Student: The target is the halobacterial output domain-containing protein from Halobacteria.

Target sequence: MEQSPVPDIVEAIAEAKETEPSKLDLTLYEYIDPEAIHRLASHGTASWTLTFELSEHEVTVTSDGGIFVDGTQEGLWT

Starting antibody Fv, with each chain numbered sequentially: VH: QVQLVQSGAEVKKPGASVKVSCKAFGYTNVFPVFHWVRQAPGQGLEWVGWINFENGKKNYAQKFQGRVTMTRDTSISTAYMELSRLRSDDTAVYYCARHLKFGTGFAIWGQGTMVTVSS VL: DIQMTQSPSSVSASVGDRVTIACRASESVDDLLNWYQQRPGKAPQLLIYAADELASGVPSRFSGSGSGTDFTLTINSLQPEDFATYYCQQDLEPPLTFGGGTKLEIK

Predicted starting complex, target first:
């Protein structure tokens, strides 16, 4: 079943902050365009790593399914 | 008390443009994003786009790309939505709306601005 | 885009009934799901946010549940003032899409 990585990214950020997605003090789509994430995730032929900042955190998403917040793996998207 | 007050109703001909204003009152610690939502007569709610009042970043639904422009004037606490090349199916009530905080839904709505497009 | 599907599109019920409205997202939206009530001629009003949190001033007969893709709004002991249209909305990513609405009619 095809799944967007965006809810997994938001969940991973919430995990790192020990809270729930709806209680985050930030909005992911204000920091990075979700369409850019969708395009990378649907691209099946190359290794990639996406790193972006949101508020006081650094998020890294990898093509092999990893989601890292401030260097700690907090979730998976595949 | 947090309020959004919108400009008055507009009647326009096809091909014209309309600019709706949304003035914010009573804000001190409110999430800075203004959303625009429209509703055609007898129809559901349709999200148009957002503008961040502090930095001017914006995002529009694909349907409105190239016809909508969202702006703000921080000196008068007012957000604007302009829709160009109007068609009869743009007839709708246009709302501005805001979260109090992220994840709290649109807790604050303007009263709506009726835009009628007819020949 | 995340599609939001509401069912039923309309329902007729009597005062005192329990009414349940469903909302399904085409992709997970975590708990970022809101419900609105709209009375005729009025702006929408927030009822439920974060899937299950009552907005300020909303009567306790309203409740929400669900996460991910499947959500419900429940009205216990329906009152005459509950005659309105109800919309769900995802708040995860733009476009912040609404469901098609459910019109609640009082018999």
């Amino acid at each position: 079943m095809e799944q967007s990585p965006v809810p997994d990214i938001v969940e991973a950020i919430a995990e790192a902050k020990e809270t729930e997605p709806s209680k985050l003090d930030l909005t992911l789509y204000e920091y990075i365009d979700p369409e850019a994430i969708h395009r990378l995730a649907s691209h099946g032929t190359a290794s990639w790593t996406l790193t972006f900042e949101l508020s006081e955190h650094e998020v890294t998403v990898t093509s092999d399914g990893g989601i890292f917040v401030d260097g700690t793996q907090e979730g998976l998207w595949t | 008390q947090v309020q959004l007050v919108q400009s008055g109703a507009e009647v326009k001909k096809p091909g014209a443009s309309v600019k709706v204003s949304c003035k914010a009152f009573g804000y001190t610690n409110v999430f800075p994003v203004f959303h625009w939502v429209r509703q055609a007569p007898g129809q559901g709610l349709e999200w148009v786009g957002w503008i961040n009042f502090e930095n001017g970043k914006k995002n529009y639904a694909q349907k409105f790309q190239g016809r909508v422009t969202m702006t703000r004037d921080t000196s008068i606490s007012t957000a604007y939505m302009e829709l160009s090349r109007l068609r009869s199916d743009d007839t709708a009530v246009y709302y501005c709306a805001r979260h109090l905080k992220f994840g709290t839904g649109f807790a604050i709505w303007g009263q709506g601005t009726m835009v009628t497009v007819s020949s | 885009d995340i599609q939001m599907t509401q069912s039923p599109s309309s329902v007729s019920a009597s005062v005192g009934d329990r009414v349940t409205i469903a909302c399904r997202a085409s992709e997970s939206v975590d708990d970022l799901l809101n419900w609105y009530q709209q009375r005729p001629g009025k702006a929408p009003q927030l009822l439920i946010y974060a899937a299950d949190e009552l907005a300020s001033g909303v009567p306790s007969r309203f409740s929400g549940s669900g996460s991910g893709t499947d959500f419900t709004l429940t009205i216990n002991s329906l009152q005459p003032e509950d005659f309105a249209t109800y919309y769900c909305q995802q708040d995860l990513e733009p476009p912040l899409t609404f469901g098609g609405g459910t019109k609640l009619e009082i018999k």

Tutor: All structures and binding effects here are computed predictions that would need experiments to confirm.

Student: VL Asp30 lies against target Pro7 and Pro21, close to Glu11. What would you expect from VL p.Asp30Leu?

Tutor: Expect stronger binding, probably. Leucine keeps both prolines and adds target Val10, so it likely suits this nonpolar patch while removing repulsion from Glu11. Elsewhere, VH Lys57 gains a hydrogen bond to the backbone of target Glu30, and VH Phe102 loses target Leu24. The mutation carries forward.

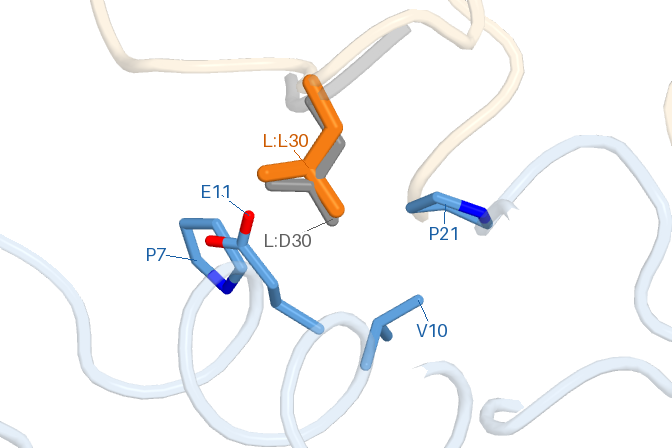
VL p.Asp30Leu, with the old side chain gray, the new one orange, and target Pro7, Val10, Glu11 and Pro21 blue. Dashes in these pictures mark polar contacts in a single prediction; only those that persist from model to model count as bonds in the text.

Student: VL Leu96 grazes target Tyr29. Does VL p.Leu96His improve binding?

Tutor: No, it is a predicted regression. Histidine sits more fully against target Tyr29, but VH Trp50 loses target Glu30. A polar ring may fit poorly here, and leucine stays.

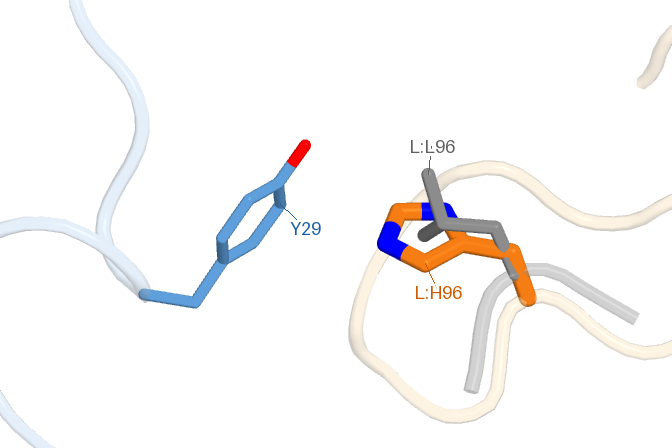
VL p.Leu96His beside target Tyr29.

Student: VL Glu93 touches target Val6 and Pro34 and hydrogen-bonds to His38. Is VL p.Glu93Leu stronger or weaker than the best design so far?

Tutor: Far weaker in the prediction, so it is dropped. No reliable bound arrangement emerges, perhaps because leucine cannot hydrogen-bond to target His38.

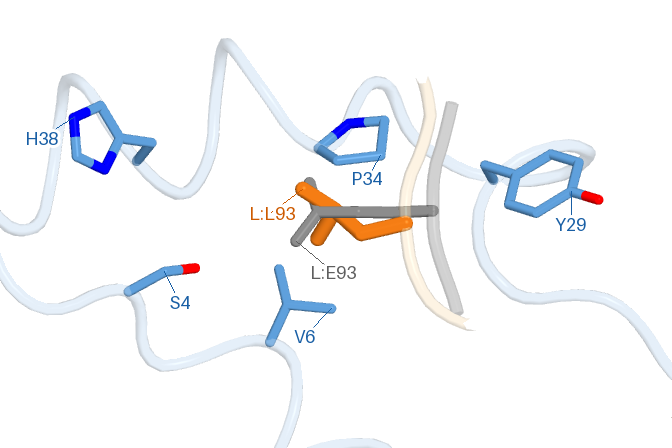
VL p.Glu93Leu with target Val6, Pro34 and His38.

Student: VH Phe102 rests on target Leu26 and Thr27. What should I expect from VH p.Phe102Ser?

Tutor: Expect tighter binding. Serine contacts target Asp25 and Leu26 and hydrogen-bonds to the latter's backbone. This loop's available backbone probably suits a small hydroxyl better than a bulky ring. Serine is kept.

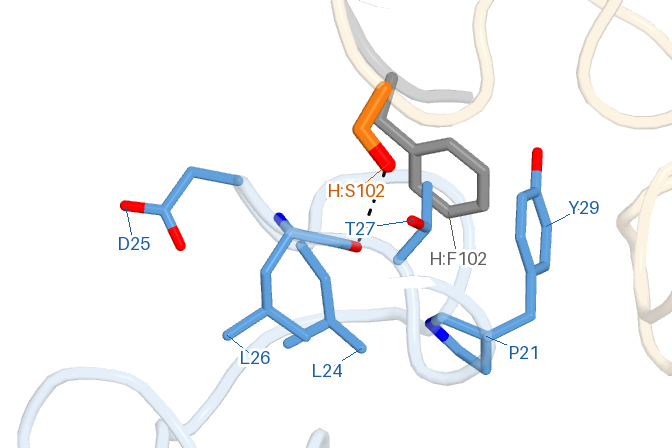
VH p.Phe102Ser with target Leu24, Asp25, Leu26 and Thr27.

Student: VL Leu32 contacts target Pro21 and Ser22, and VL Pro94 meets target Tyr29. Is VL p.Leu32Ser/p.Pro94Arg an improvement?

Tutor: No, a large predicted regression, and neither is kept. The complex is too uncertain for its contacts to be read. Lost packing or a less rigid CDR-L3 could be responsible, but the mutations' effects cannot be separated.

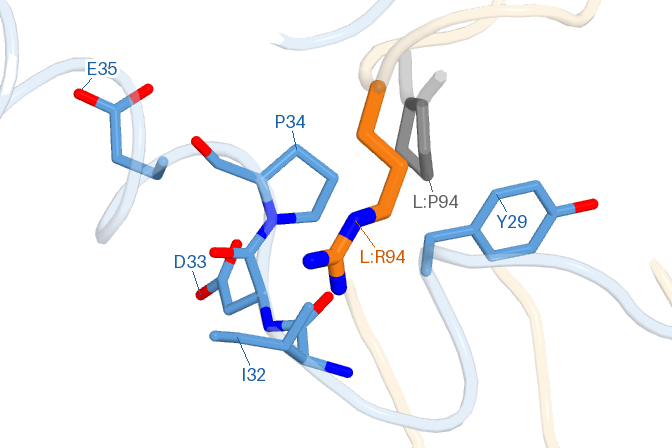
VL p.Pro94Arg, overlaid on the earlier design's pose, with target Tyr29, Asp33 and Pro34.

Student: VH Phe31 lies against target Thr27, while VH His99 brushes target Tyr29. Is VH p.Phe31Asp/p.His99Lys a stronger binder or a weaker one?

Tutor: A stronger one, as modelled, and both mutations carry forward. VH Lys99 and VL Asp91 now hydrogen-bond to target Tyr29. VH Ser102 switches its bond from target Leu26 to Thr27, and VL Asp31 gains target Pro21. The bonding around the tyrosine may outweigh the costs at target Glu30, which faces the like charge of VH Asp31 and loses its bond to VH Asn52. Neither mutation can be credited alone.

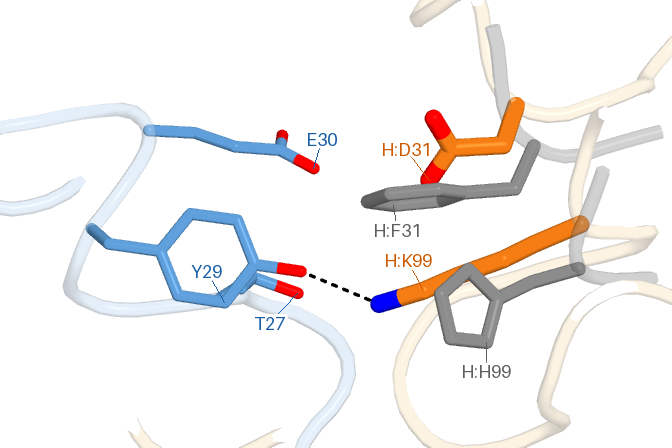
VH p.Phe31Asp/p.His99Lys with target Thr27, Tyr29 and Glu30.

Student: So VH Asp31 sits near target Glu30, while VH Gly103 just reaches target Ser22. What would VH p.Asp31Ser/p.Gly103Arg do?

Tutor: Expect roughly unchanged binding. Neither new residue holds a steady contact, and VH Ser102 loses its bond to target Thr27, possibly cancelling any relief from repulsion. The pair is not kept.

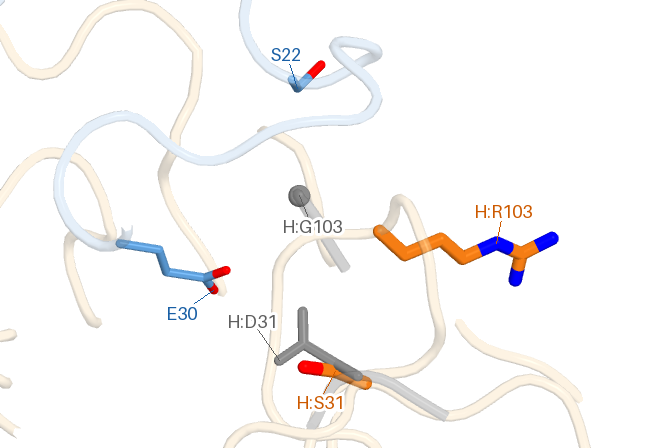
VH p.Asp31Ser/p.Gly103Arg with target Ser22 and Glu30.

Student: Does VH p.Asp31Tyr, replacing that same acid near target Glu30, improve binding?

Tutor: No, predicted binding is neither better nor worse. Tyrosine touches and hydrogen-bonds to target Glu30, and VH Ser102 gains bonds to the backbone of target Leu24 and Leu26. The contacts do not explain the lack of benefit. Aspartate stays.

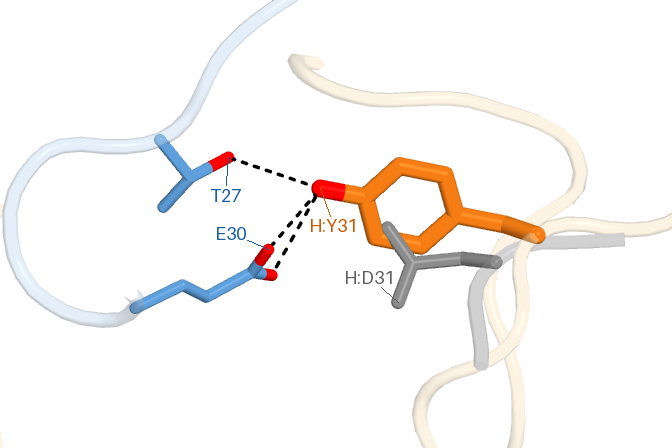
VH p.Asp31Tyr with target Thr27 and Glu30.

Student: VL Glu93 now lies against target Val6, Pro34 and His38, still bonded to the histidine. Is VL p.Glu93His stronger or weaker?

Tutor: Weaker, by prediction, so glutamate stays. The new ring keeps target Val6 and Pro34 and reaches Glu35, but loses His38. As with leucine, the missing hydrogen bond is a likely cause.

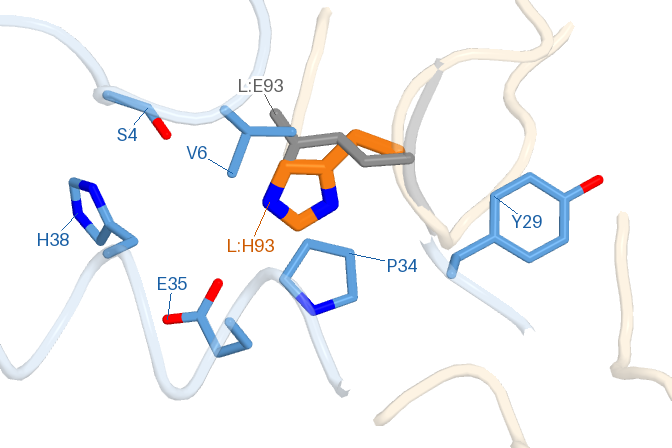
VL p.Glu93His with target Val6, Pro34, Glu35 and His38.

Student: VL Asp31, near target Glu20, touches Pro21 and hydrogen-bonds to the side chain and backbone of Ser22. VL Asp91 bonds to target Tyr29. What would you expect from VL p.Asp31Asn/p.Asp91Glu?

Tutor: Expect weaker binding, likely. VL Asn31 retains only the bond to target Ser22's side chain. The longer VL Glu91 scarcely contacts target Tyr29, which also loses its bond to VH Lys99. Even conservative changes seem to upset this geometry, and both are dropped.

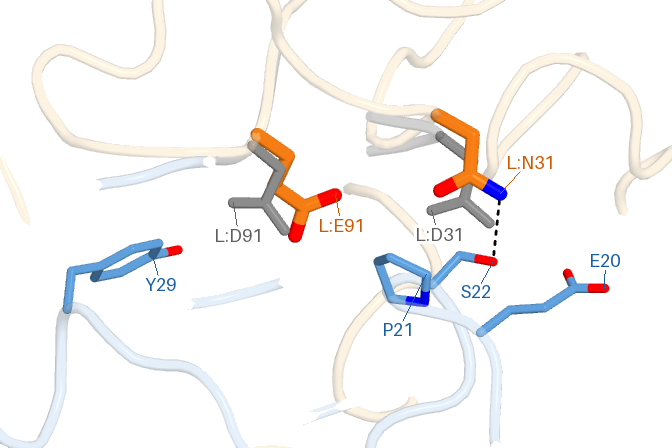
VL p.Asp31Asn/p.Asp91Glu with target Glu20, Pro21, Ser22 and Tyr29.

Student: VL Ser28 skims target Pro7, and VL Leu96 now rests on target Tyr29. Is VL p.Ser28Val/p.Leu96Val an improvement?

Tutor: No, a computed regression, so neither stays. VL Val28 settles against target Pro7 and VL Leu30 reaches target Glu11, but VL Val96 only grazes target Tyr29. VH Lys99 loses its bond to that tyrosine, while VL Asp31 and Glu93 lose packing on target Pro21 and His38, respectively. These losses probably outweigh the gains.

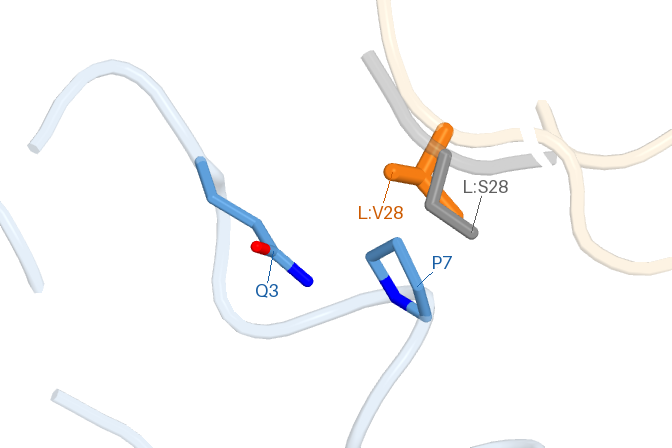
VL p.Ser28Val with target Gln3 and Pro7.

Student: VH Phe53 has no lasting contact with the target. Is VH p.Phe53Ile stronger or weaker?

Tutor: Neither; it is predicted to bind equivalently, presumably because isoleucine does not engage the target either. Phenylalanine stays.

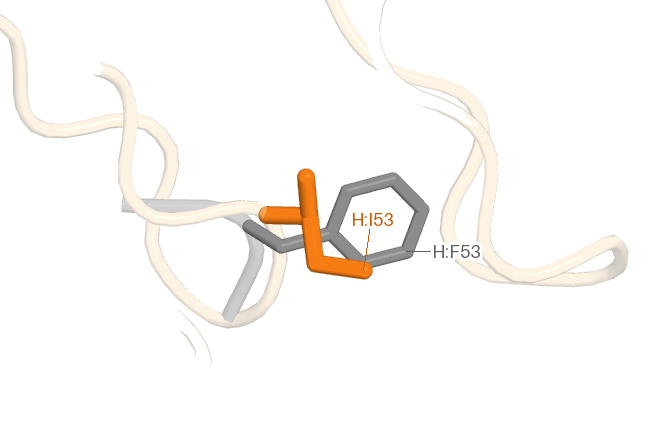
VH p.Phe53Ile, with no target residue close enough to draw.

Student: VL Asp31 holds target Pro21 and Ser22, and VL Leu92 covers target Val6, Pro7 and Val10. What should I expect from VL p.Asp31Tyr/p.Leu92Arg?

Tutor: Expect much weaker binding. VL Tyr31 adds target Val10 and trades the Ser22 hydrogen bonds for bonding to Pro21's backbone. VL Arg92 loses target Val10, and VH Trp50, VL Leu30 and VL Leu32 also lose packing. New bonds from VH Lys99, Ser102 and Gly103 to target Thr27 do not compensate. A charge on the nonpolar patch, the lost serine bonds, or both could be responsible. This mutant is dropped.

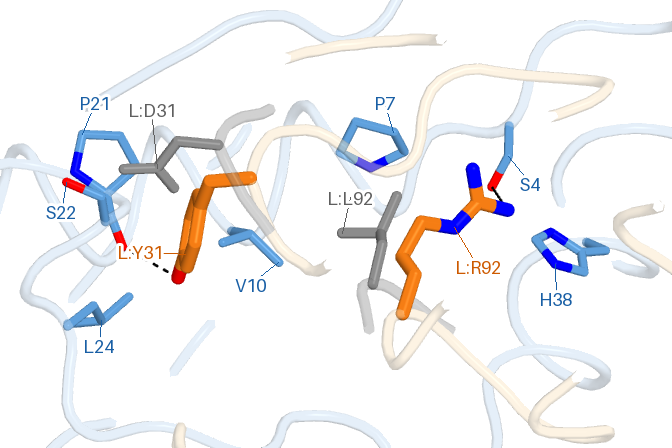
VL p.Asp31Tyr/p.Leu92Arg with target Pro7, Val10, Pro21 and Ser22.

Student: VL Asp91 bonds to target Tyr29, and VL Glu93 to target His38. Does VL p.Asp91Tyr/p.Glu93Met improve binding?

Tutor: No, predicted binding falls sharply, so both acids stay. VL Tyr91 merely brushes target Ser22 and Tyr29, while VL Met93 keeps target Val6 and Pro34 but loses His38. VH Lys99 and Ser102 lose their hydrogen bonds too, suggesting a wider disruption of polar contacts.

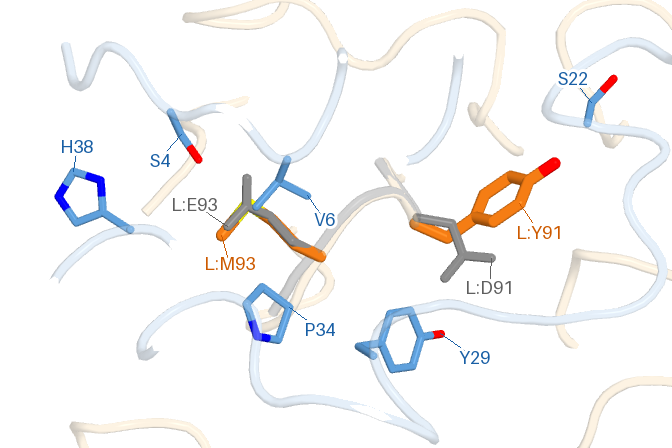
VL p.Asp91Tyr/p.Glu93Met with target Val6, Ser22, Tyr29, Pro34 and His38.

Student: VH Lys57 now has only a glancing contact with target Glu30. Is VH p.Lys57Arg stronger or weaker?

Tutor: Neither, as modelled. Arginine lightly touches target Glu30 and Tyr31, and the same charge at the interface's edge probably changes little. Lysine stays.

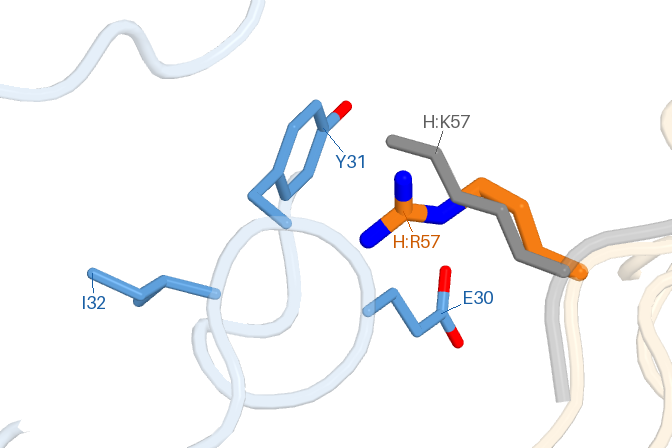
VH p.Lys57Arg with target Glu30, Tyr31 and Ile32.

Student: VH Trp50 lies against target Tyr29 and Glu30, and VL Leu92 against target Val6, Pro7 and Val10. What would you expect from VH p.Trp50His/VL p.Leu92Trp?

Tutor: Expect far weaker binding, with no dependable placement on the target. Histidine may offer too little surface, or tryptophan may crowd the nonpolar patch, though neither effect is isolated. Both are dropped.

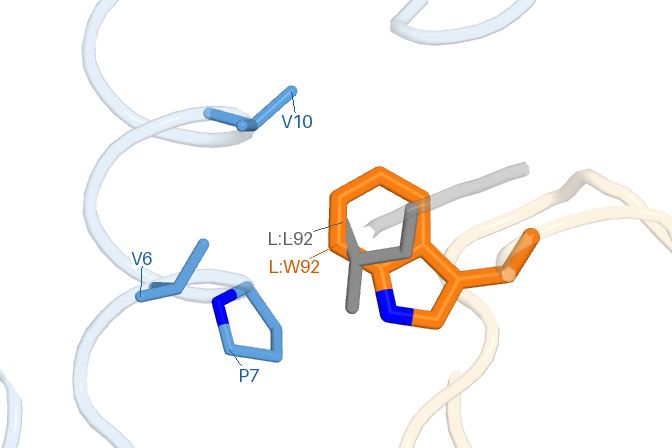
VL p.Leu92Trp with target Val6, Pro7 and Val10.

Student: Which design ranks best overall?

Tutor: The one combining VL p.Asp30Leu with VH p.Phe31Asp/p.His99Lys/p.Phe102Ser. It is predicted to bind far better than the start, with a confidently modelled interface.

Its sequence: VH: QVQLVQSGAEVKKPGASVKVSCKAFGYTNVDPVFHWVRQAPGQGLEWVGWINFENGKKNYAQKFQGRVTMTRDTSISTAYMELSRLRSDDTAVYYCARKLKSGTGFAIWGQGTMVTVSS VL: DIQMTQSPSSVSASVGDRVTIACRASESVLDLLNWYQQRPGKAPQLLIYAADELASGVPSRFSGSGSGTDFTLTINSLQPEDFATYYCQQDLEPPLTFGGGTKLEIK

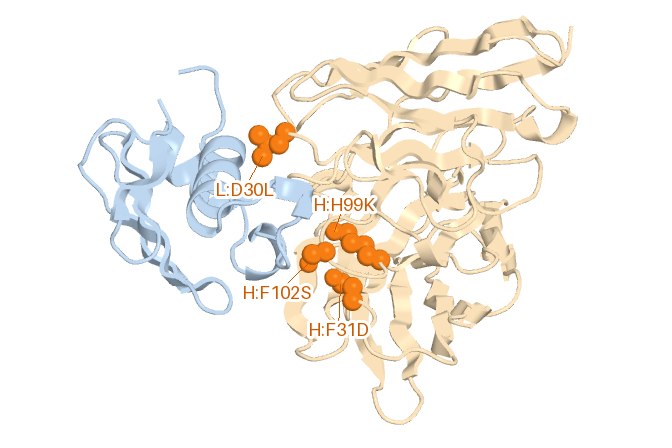
The final complex, with the target pale blue, the binder pale orange and side chains that differ from the start as orange spheres.

Student: What does this target want from a binder?

Tutor: The predictions favor medium-sized nonpolar side chains, VL Leu30 and Leu92, over the helical patch of target Val6, Pro7, Val10 and Pro21. Around target Tyr29, they favor packing from VH Trp50, VL Pro94 and VL Leu96, with hydrogen bonds from VH Lys99 and VL Asp91. They also favor VL Glu93 at target His38, VL Asp31 at target Ser22, and the small, polar VH Ser102 at the target's Asp25 to Thr27 loop.

Single mutations support VL Leu30, Glu93 and Leu96 and VH Ser102, while the other preferences rest on paired changes. VH positions 31, 53 and 57 appear more tolerant. The predictions argue against charge on the nonpolar patch, disturbing the side chains around target Tyr29, and giving up the hydrogen bond to target His38.